The target was a GPW/gp25 family protein from Jatrophihabitans sp.

Target sequence: EDLDRSIRMVLLTAPGERLMRPDFGCRIWDLLFEPVTGNLLGLIAEAVRDSLARWEPRIVVDDVQPVIDADDAALIRITISYRVRVTNDRRNLVYPFYVIPHEPEV

Starting minibinder sequence: SKEIERILEDQEREMSETLNSNLSAKEKERKFIEIYKESLKKIHEYQQKYAVGSVEGLLEVESALEKTHDKYVKYKKLLKEQNQ

The predicted pose of the binder on its target:
Amino acid sequence: EDLDRSIRMVLLTAPGERLMRPDFGCRIWDLLFEPVTGNLLGLIAEAVRDSLARWEPRIVVDDVQPVIDADDAALIRITISYRVRVTNDRRNLVYPFYVIPHEPEV
Amino acid sequence: SKEIERILEDQEREMSETLNSNLSAKEKERKFIEIYKESLKKIHEYQQKYAVGSVEGLLEVESALEKTHDKYVKYKKLLKEQNQ
Repeated sequence: EDLDRSIRMVLLTAPGERLMRPDFGCRIWDLLFEPVTGNLLGLIAEAVRDSLARWEPRIVVDDVQPVIDADDAALIRITISYRVRVTNDRRNLVYPFYVIPHEPEV
Repeated sequence: SKEIERILEDQEREMSETLNSNLSAKEKERKFIEIYKESLKKIHEYQQKYAVGSVEGLLEVESALEKTHDKYVKYKKLLKEQNQ
């Protein structure tokens, strides 16, 4: 519960939002407003992985798998698989990321 | 917050006006995407200016993002119904 809240705080914060830690947060917001052809999901996964590695040292991120919802092109479900360093417990978090749809897709 | 409420109210108003306009279905759909994009930008700007390191502030933004997305989905459905 505490780790889940911390992870969500990192992902919801854009860099520059915290005056005392301007580099804290996640770059995924930059991806929302820029057309990114090709590897958008890969860029999301990289941004999430980088921010959590930097800002949540209590976990080891095993995998970040963003998937566009099958019925909602404006929703990317980001599954984050991680282990708690102290206990080695394995956990998952599904984070919804709301994006600008590119419909109709060819 | 009052800023978030205003963003959501503006989105609702603009999407409703678009649905009831004389634009073609394709033009209405494109305008829905534009309105949704602008609402997301405004929420992002609010985060950058006023977000504090509080759980309550971040939960408010999280809820706003969900609400603006839900409005977009709602109006897409209404447009589909209008053009049956």

Every structure and effect described here was predicted by computer, and none was measured.

Design 1 carried V55->A + E66->I, which according to the prediction made the binder worse at holding the target. Both positions lay in binder helix 3. V55 had only grazed target M9, and the smaller alanine grazed target R5 and M9. Isoleucine at 66 rested against target Y98, as the glutamate had. These similar contacts did not explain the drop, and the starting design remained the running best.

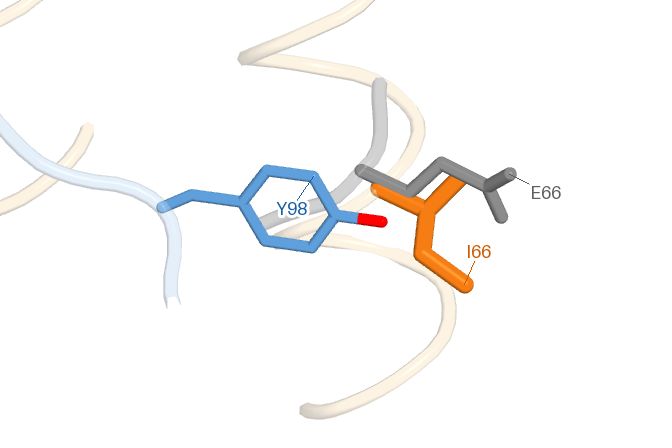
E66->I beside target Y98, with the old side chain in gray, the new one in orange and the target in blue. Here and below, any dashes link polar atoms that lie close in one sampled model; the discussion ignores those that don't recur across predictions.

Design 2, E29->L + A51->H, was a predicted gain for binding. Neither original residue had kept up any contact with the target. In helix 2, L29 now set a nonpolar side chain against target P104. In the binder's loop, H51 hydrogen-bonded to the backbone of target E17 and leaned on target L19. Either addition could have helped, and both were carried forward in the new running best.

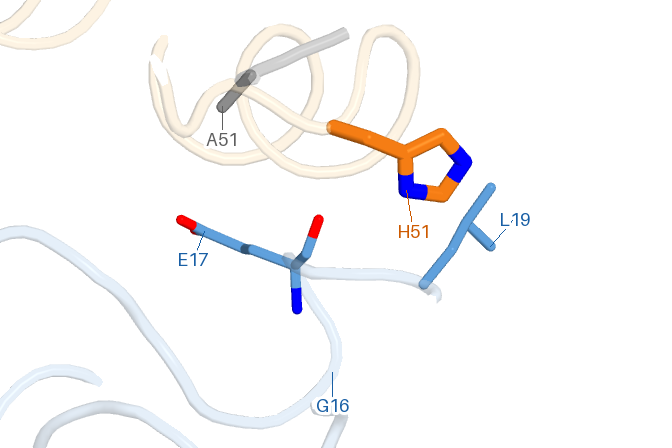
A51->H with target G16, E17 and L19.

Computed for design 3, Y36->F + K37->A + E66->P: much weaker binding to the target. Phenylalanine lacked the hydroxyl available to Y36 for its hydrogen bond to the backbone of target V99, and alanine removed the long chain that had lain against target I100. Proline, replacing a contact with target Y98, risked distorting helix 3. The variant could not be placed reliably on the target, so each remained only a possible cause.

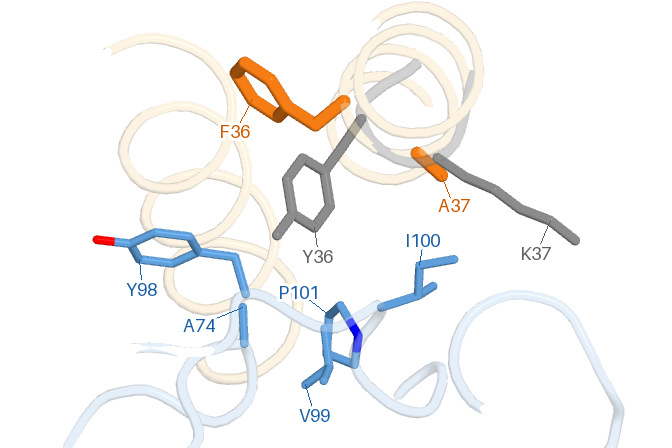
Y36->F + K37->A overlaid on the earlier pose, near target V99, I100 and P101.

Note on design 4, L58->A + E66->M + Y72->V: predicted binding went down sharply. Binder L58 had nestled against target M9 and L12, which alanine no longer reached, and M66 only brushed target Y98. Y72 had covered target A74 and P101, whereas valine met target I100, with the binder sitting differently overall. Shrinking large side chains at separate points along helix 3 may have removed support for the earlier arrangement.

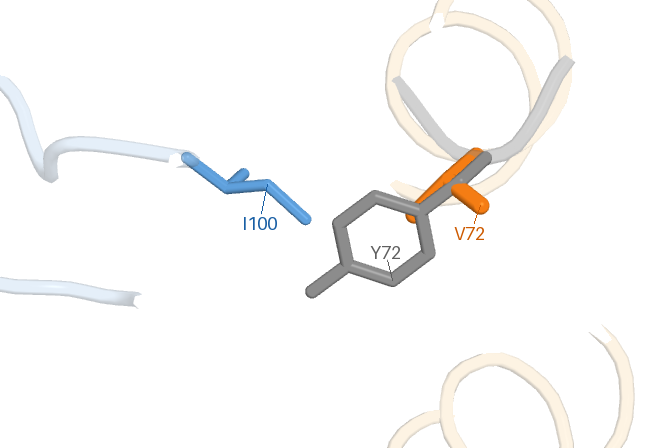
Y72->V beside target I100, with the old binder overlaid on the new pose.

Design 5 carried H51->R + H69->N + Y72->D, predicted to make the binder far worse at holding the target. No dependable bound arrangement emerged. In the running best, H51 had engaged target E17 and L19, H69 had hydrogen-bonded to target D72 while touching target A74 and Y98, and Y72 had met target A74 and P101. A short, charged aspartate seemed a poor match for that last, nonpolar patch, though its effect was not isolated.

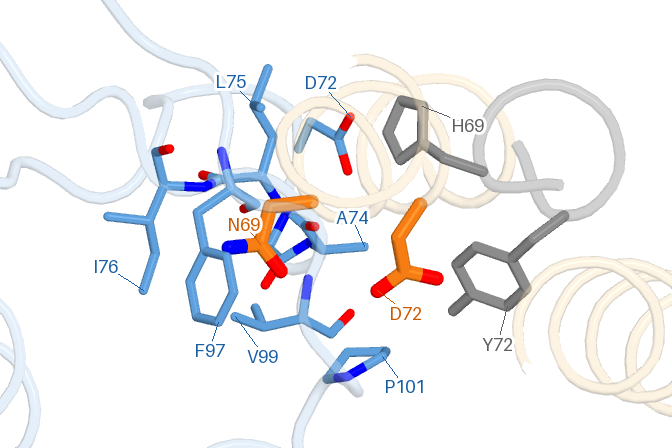
H69->N + Y72->D overlaid on the earlier pose, near target D72, A74 and P101.

Design 6, I33->A + V73->I, was a large predicted loss for binding. I33 in helix 2 had pressed against target P101, and alanine gave up that contact. In helix 3, isoleucine at 73 made fuller contact with target D72 than valine had. Lost nonpolar packing at 33 could have been responsible, as could extra hydrocarbon beside the target's carboxylate.

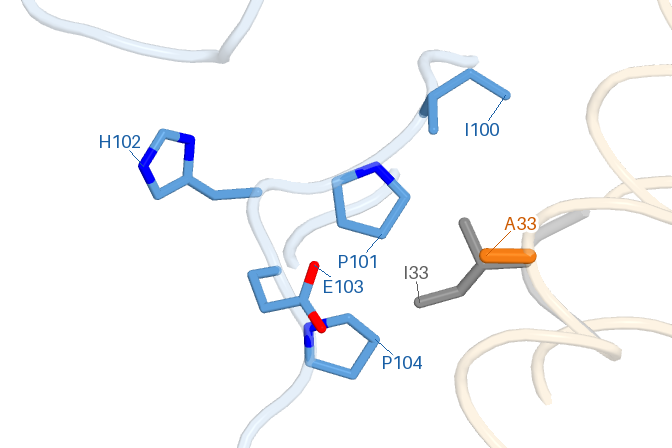
I33->A beside the target stretch from I100 to P104.

Computed for design 7, K76->H: tighter binding to the target. The lysine, late in helix 3, had no lasting partner on the target, whereas histidine hydrogen-bonded to the backbone of target E105. Binder L79 and K80 also picked up contact with target V106, and binder V61 with target L12. The shorter, less flexible side chain may have helped settle the target's tail along the helix. This design became the running best.

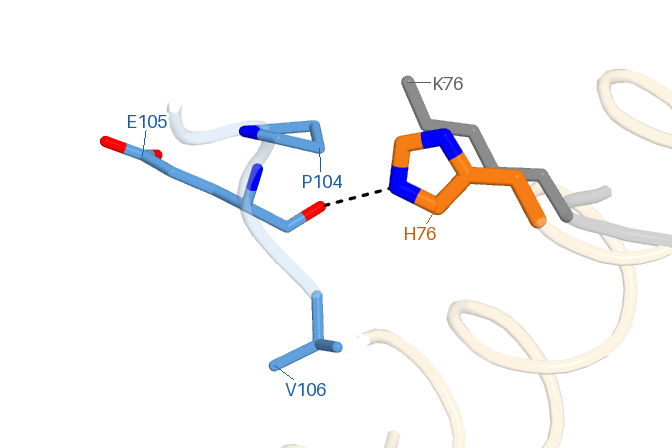
K76->H with target P104, E105 and V106.

Note on design 8, A25->H + K41->F + H76->L: modelled binding fell steeply. A25 had touched target V106, K41 had lain against target F33, and H76 had bonded to the backbone of target E105. A leucine side chain could not supply that bond, and histidine at 25 might have crowded the tail. The binder's position was too uncertain to check either idea.

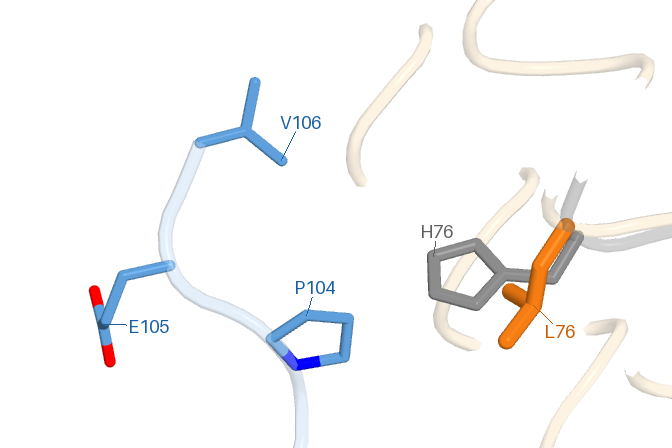
H76->L with target P104, E105 and V106.

Design 9 carried K41->E + E66->N, which according to the prediction left the binder much worse at holding the target. Glutamate at 41 only skimmed target F33, perhaps because an aromatic ring suited lysine's long, positively tipped chain better. N66 stayed against target Y98 and added a hydrogen bond to it, but binder L29 lost target E105 and binder L58 lost target M9. An extra hydrogen bond was thus no guarantee of improvement.

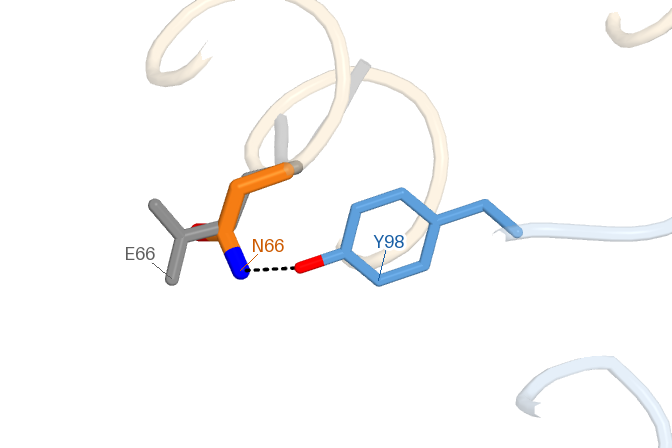
E66->N beside target Y98.

Design 10, I33->L + V73->I, was a heavy computed loss for binding. I33 had rested on target P104 in the running best, and V73 had lightly touched target D72. The variant had no trustworthy placement. Leucine kept the size and nonpolar character of isoleucine, so branching may have mattered at 33. However, V73->I had also been in design 6 and could have driven both losses.

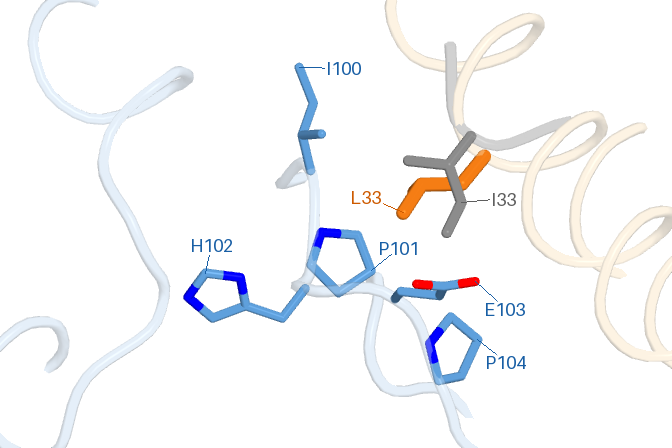
I33->L beside target residues I100 through P104.

Computed for design 11, E66->K: essentially unaltered binding to the target. Lysine lay against target Y98 just as glutamate had. Since reversing the charge mattered so little, this contact probably relied on the methylene groups that both side chains offered the ring. The running best kept E66.

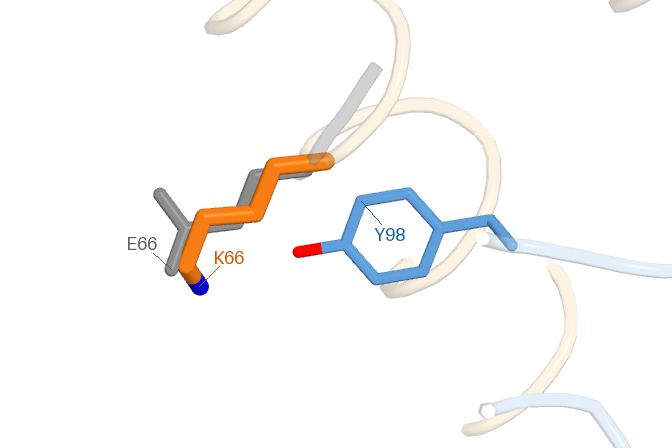
E66->K beside target Y98.

Note on design 12, Y72->E: predicted binding went far down. Binder Y72 had spread its ring over target A74 and P101, and with glutamate there the binder could not be positioned with confidence. This single mutation isolated the position. It suggested that the patch needed a broad, largely nonpolar partner, in keeping with the designs that had put valine or aspartate there.

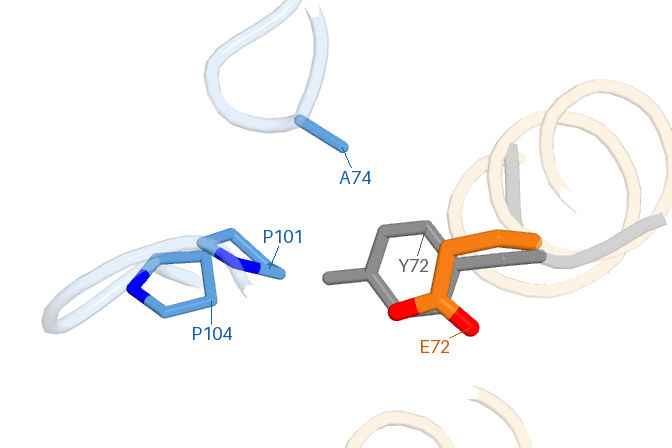
Y72->E overlaid on the earlier pose, with target A74, P101 and P104.

Design 13 carried E62->F + K80->Y, and the prediction had the binder holding the target far less well. In helix 3, E62 had formed a salt bridge with target R8, and K80 had lain beside target V106. Phenylalanine could not pair with the arginine's charge, and tyrosine may have fitted poorly by the tail. No reliable complex was obtained to distinguish these explanations.

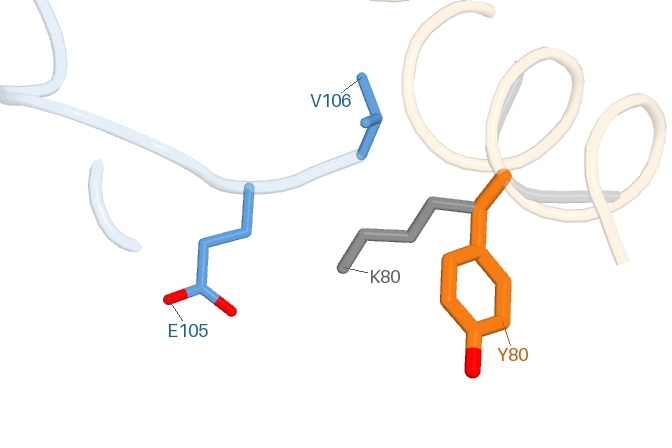
K80->Y overlaid on the earlier pose, with target E105 and V106.

Design 14, G53->E + L65->F + E66->V, was a major predicted loss for binding. Loop residue G53 had grazed target M9 and R18, while glutamate hydrogen-bonded to the backbone of target L19. L65 had touched both target W29 and Y98, but phenylalanine kept only the former. V66 still met target Y98. The binder shifted, and its L58 and V61 came away from target L12. A bulkier residue at 65 or a less flexible loop might have displaced helix 3.

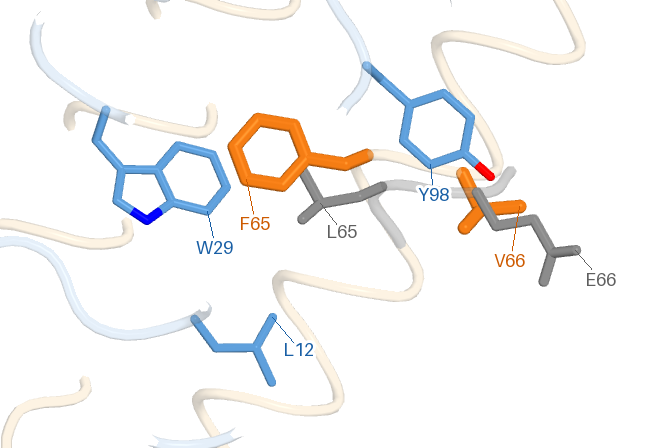
L65->F + E66->V with target L12, W29 and Y98.

Computed for design 15, E9->K + E66->K + T68->I: tighter binding to the target. Position 9 in helix 1 and position 68 in helix 3 had no persistent target contact before or after, and K66 kept the contact with target Y98. Binder Y36 gained target A74, while binder L40 lost target L32. E66->K alone had been neutral, which pointed to the other mutations or to the combination. The contacts gave no clear reason, though an effect on the binder's own fold was possible. All three mutations entered the running best.

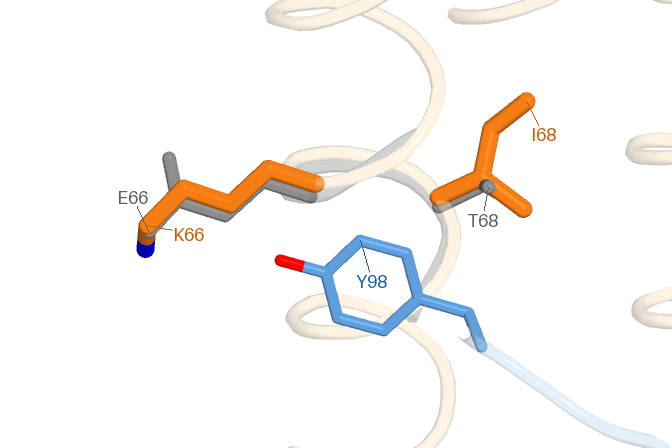
E66->K + T68->I with target Y98.

Note on design 16, L58->Q: predicted binding stayed about where it was. Glutamine reached target M9 and L12 as leucine had, unlike the earlier alanine, so length may have counted for more than strict hydrophobicity. Binder H44 took over from Q47 in hydrogen-bonding to target E17, and binder L40 regained target L32. Binder E62 traded its salt bridge with target R8 for contact with target L12. The running best kept L58.

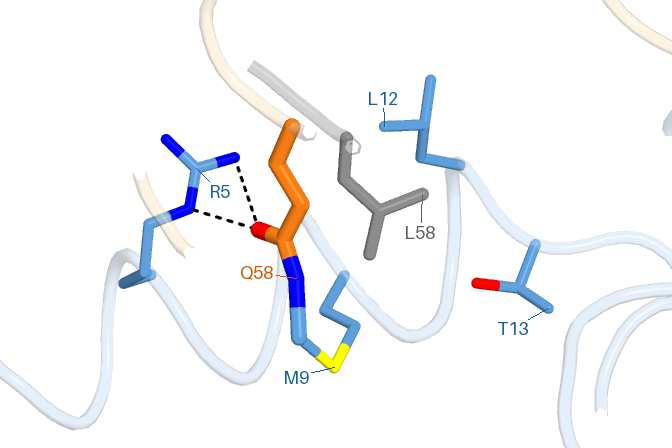
L58->Q with target R5, M9, L12 and T13.

Design 17 carried H51->G, which according to the prediction made the binder no clearly better or worse at holding the target. Glycine gave up the backbone hydrogen bond to target E17 and the contact with target L19. Meanwhile, binder V52 met target M9, and binder L58 and E62 settled against target R8, possibly compensating. This hinted that E29->L had mattered more in design 2, although it was never tried alone. The running best kept H51.

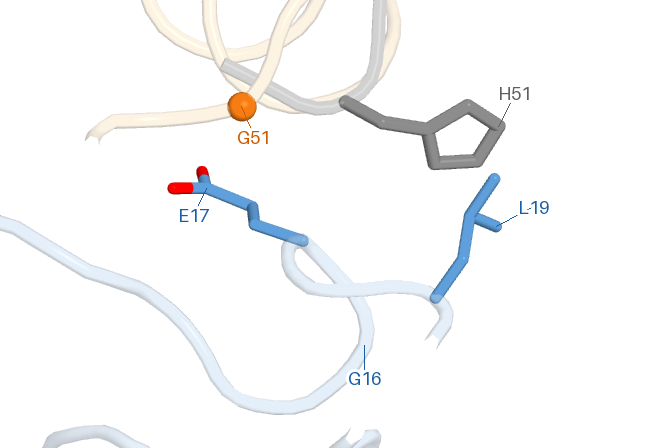
H51->G with target G16, E17 and L19.

The best overall was design 15, which differed from the start by E9->K + E29->L + A51->H + E66->K + T68->I + K76->H. It was predicted to bind far better than the starting design, with a confidently modelled interface.

Final sequence: SKEIERILKDQEREMSETLNSNLSAKEKLRKFIEIYKESLKKIHEYQQKYHVGSVEGLLEVESALKKIHDKYVKYHKLLKEQNQ

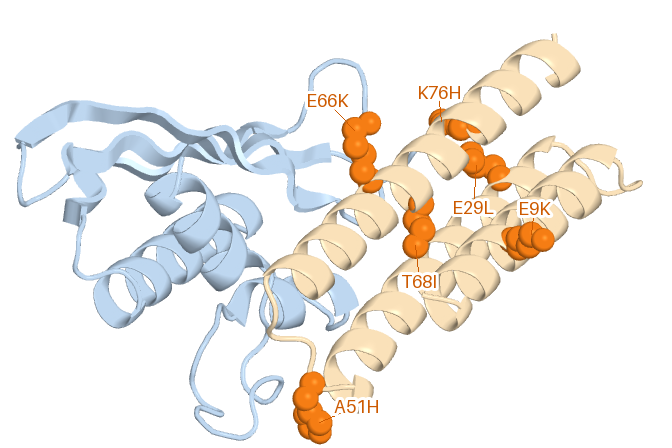
The whole final complex, with the target in pale blue, the binder in pale orange and the side chains that differ from the start as orange spheres.

Taken together, the predictions favored a binder whose helices 2 and 3 held the target's C-terminal stretch from Y98 to V106. The clearest evidence was for tyrosine at binder position 72, covering target A74 and P101, and histidine at 76, bonding to the backbone of target E105. Combined mutations gave less direct support to nonpolar L29 and I33 along the target's prolines, and to Y36 bonding to the backbone of target V99.

Elsewhere, the favored binder kept a long lysine at 41 on target F33, leucine at 65 against target W29 and Y98, and a hydrogen-bonding histidine at 69 by target D72. It also kept glutamate at 62 near target R8, though the salt bridge itself appeared replaceable. The predictions accepted leucine or glutamine at binder position 58, glutamate or lysine at 66, and histidine or glycine at 51. They most clearly disfavored an acidic residue at 72. They also went against designs containing alanine at 33 or 58, phenylalanine at 62 or 65, proline at 66 or isoleucine at 73, although each of those was seen only alongside other mutations.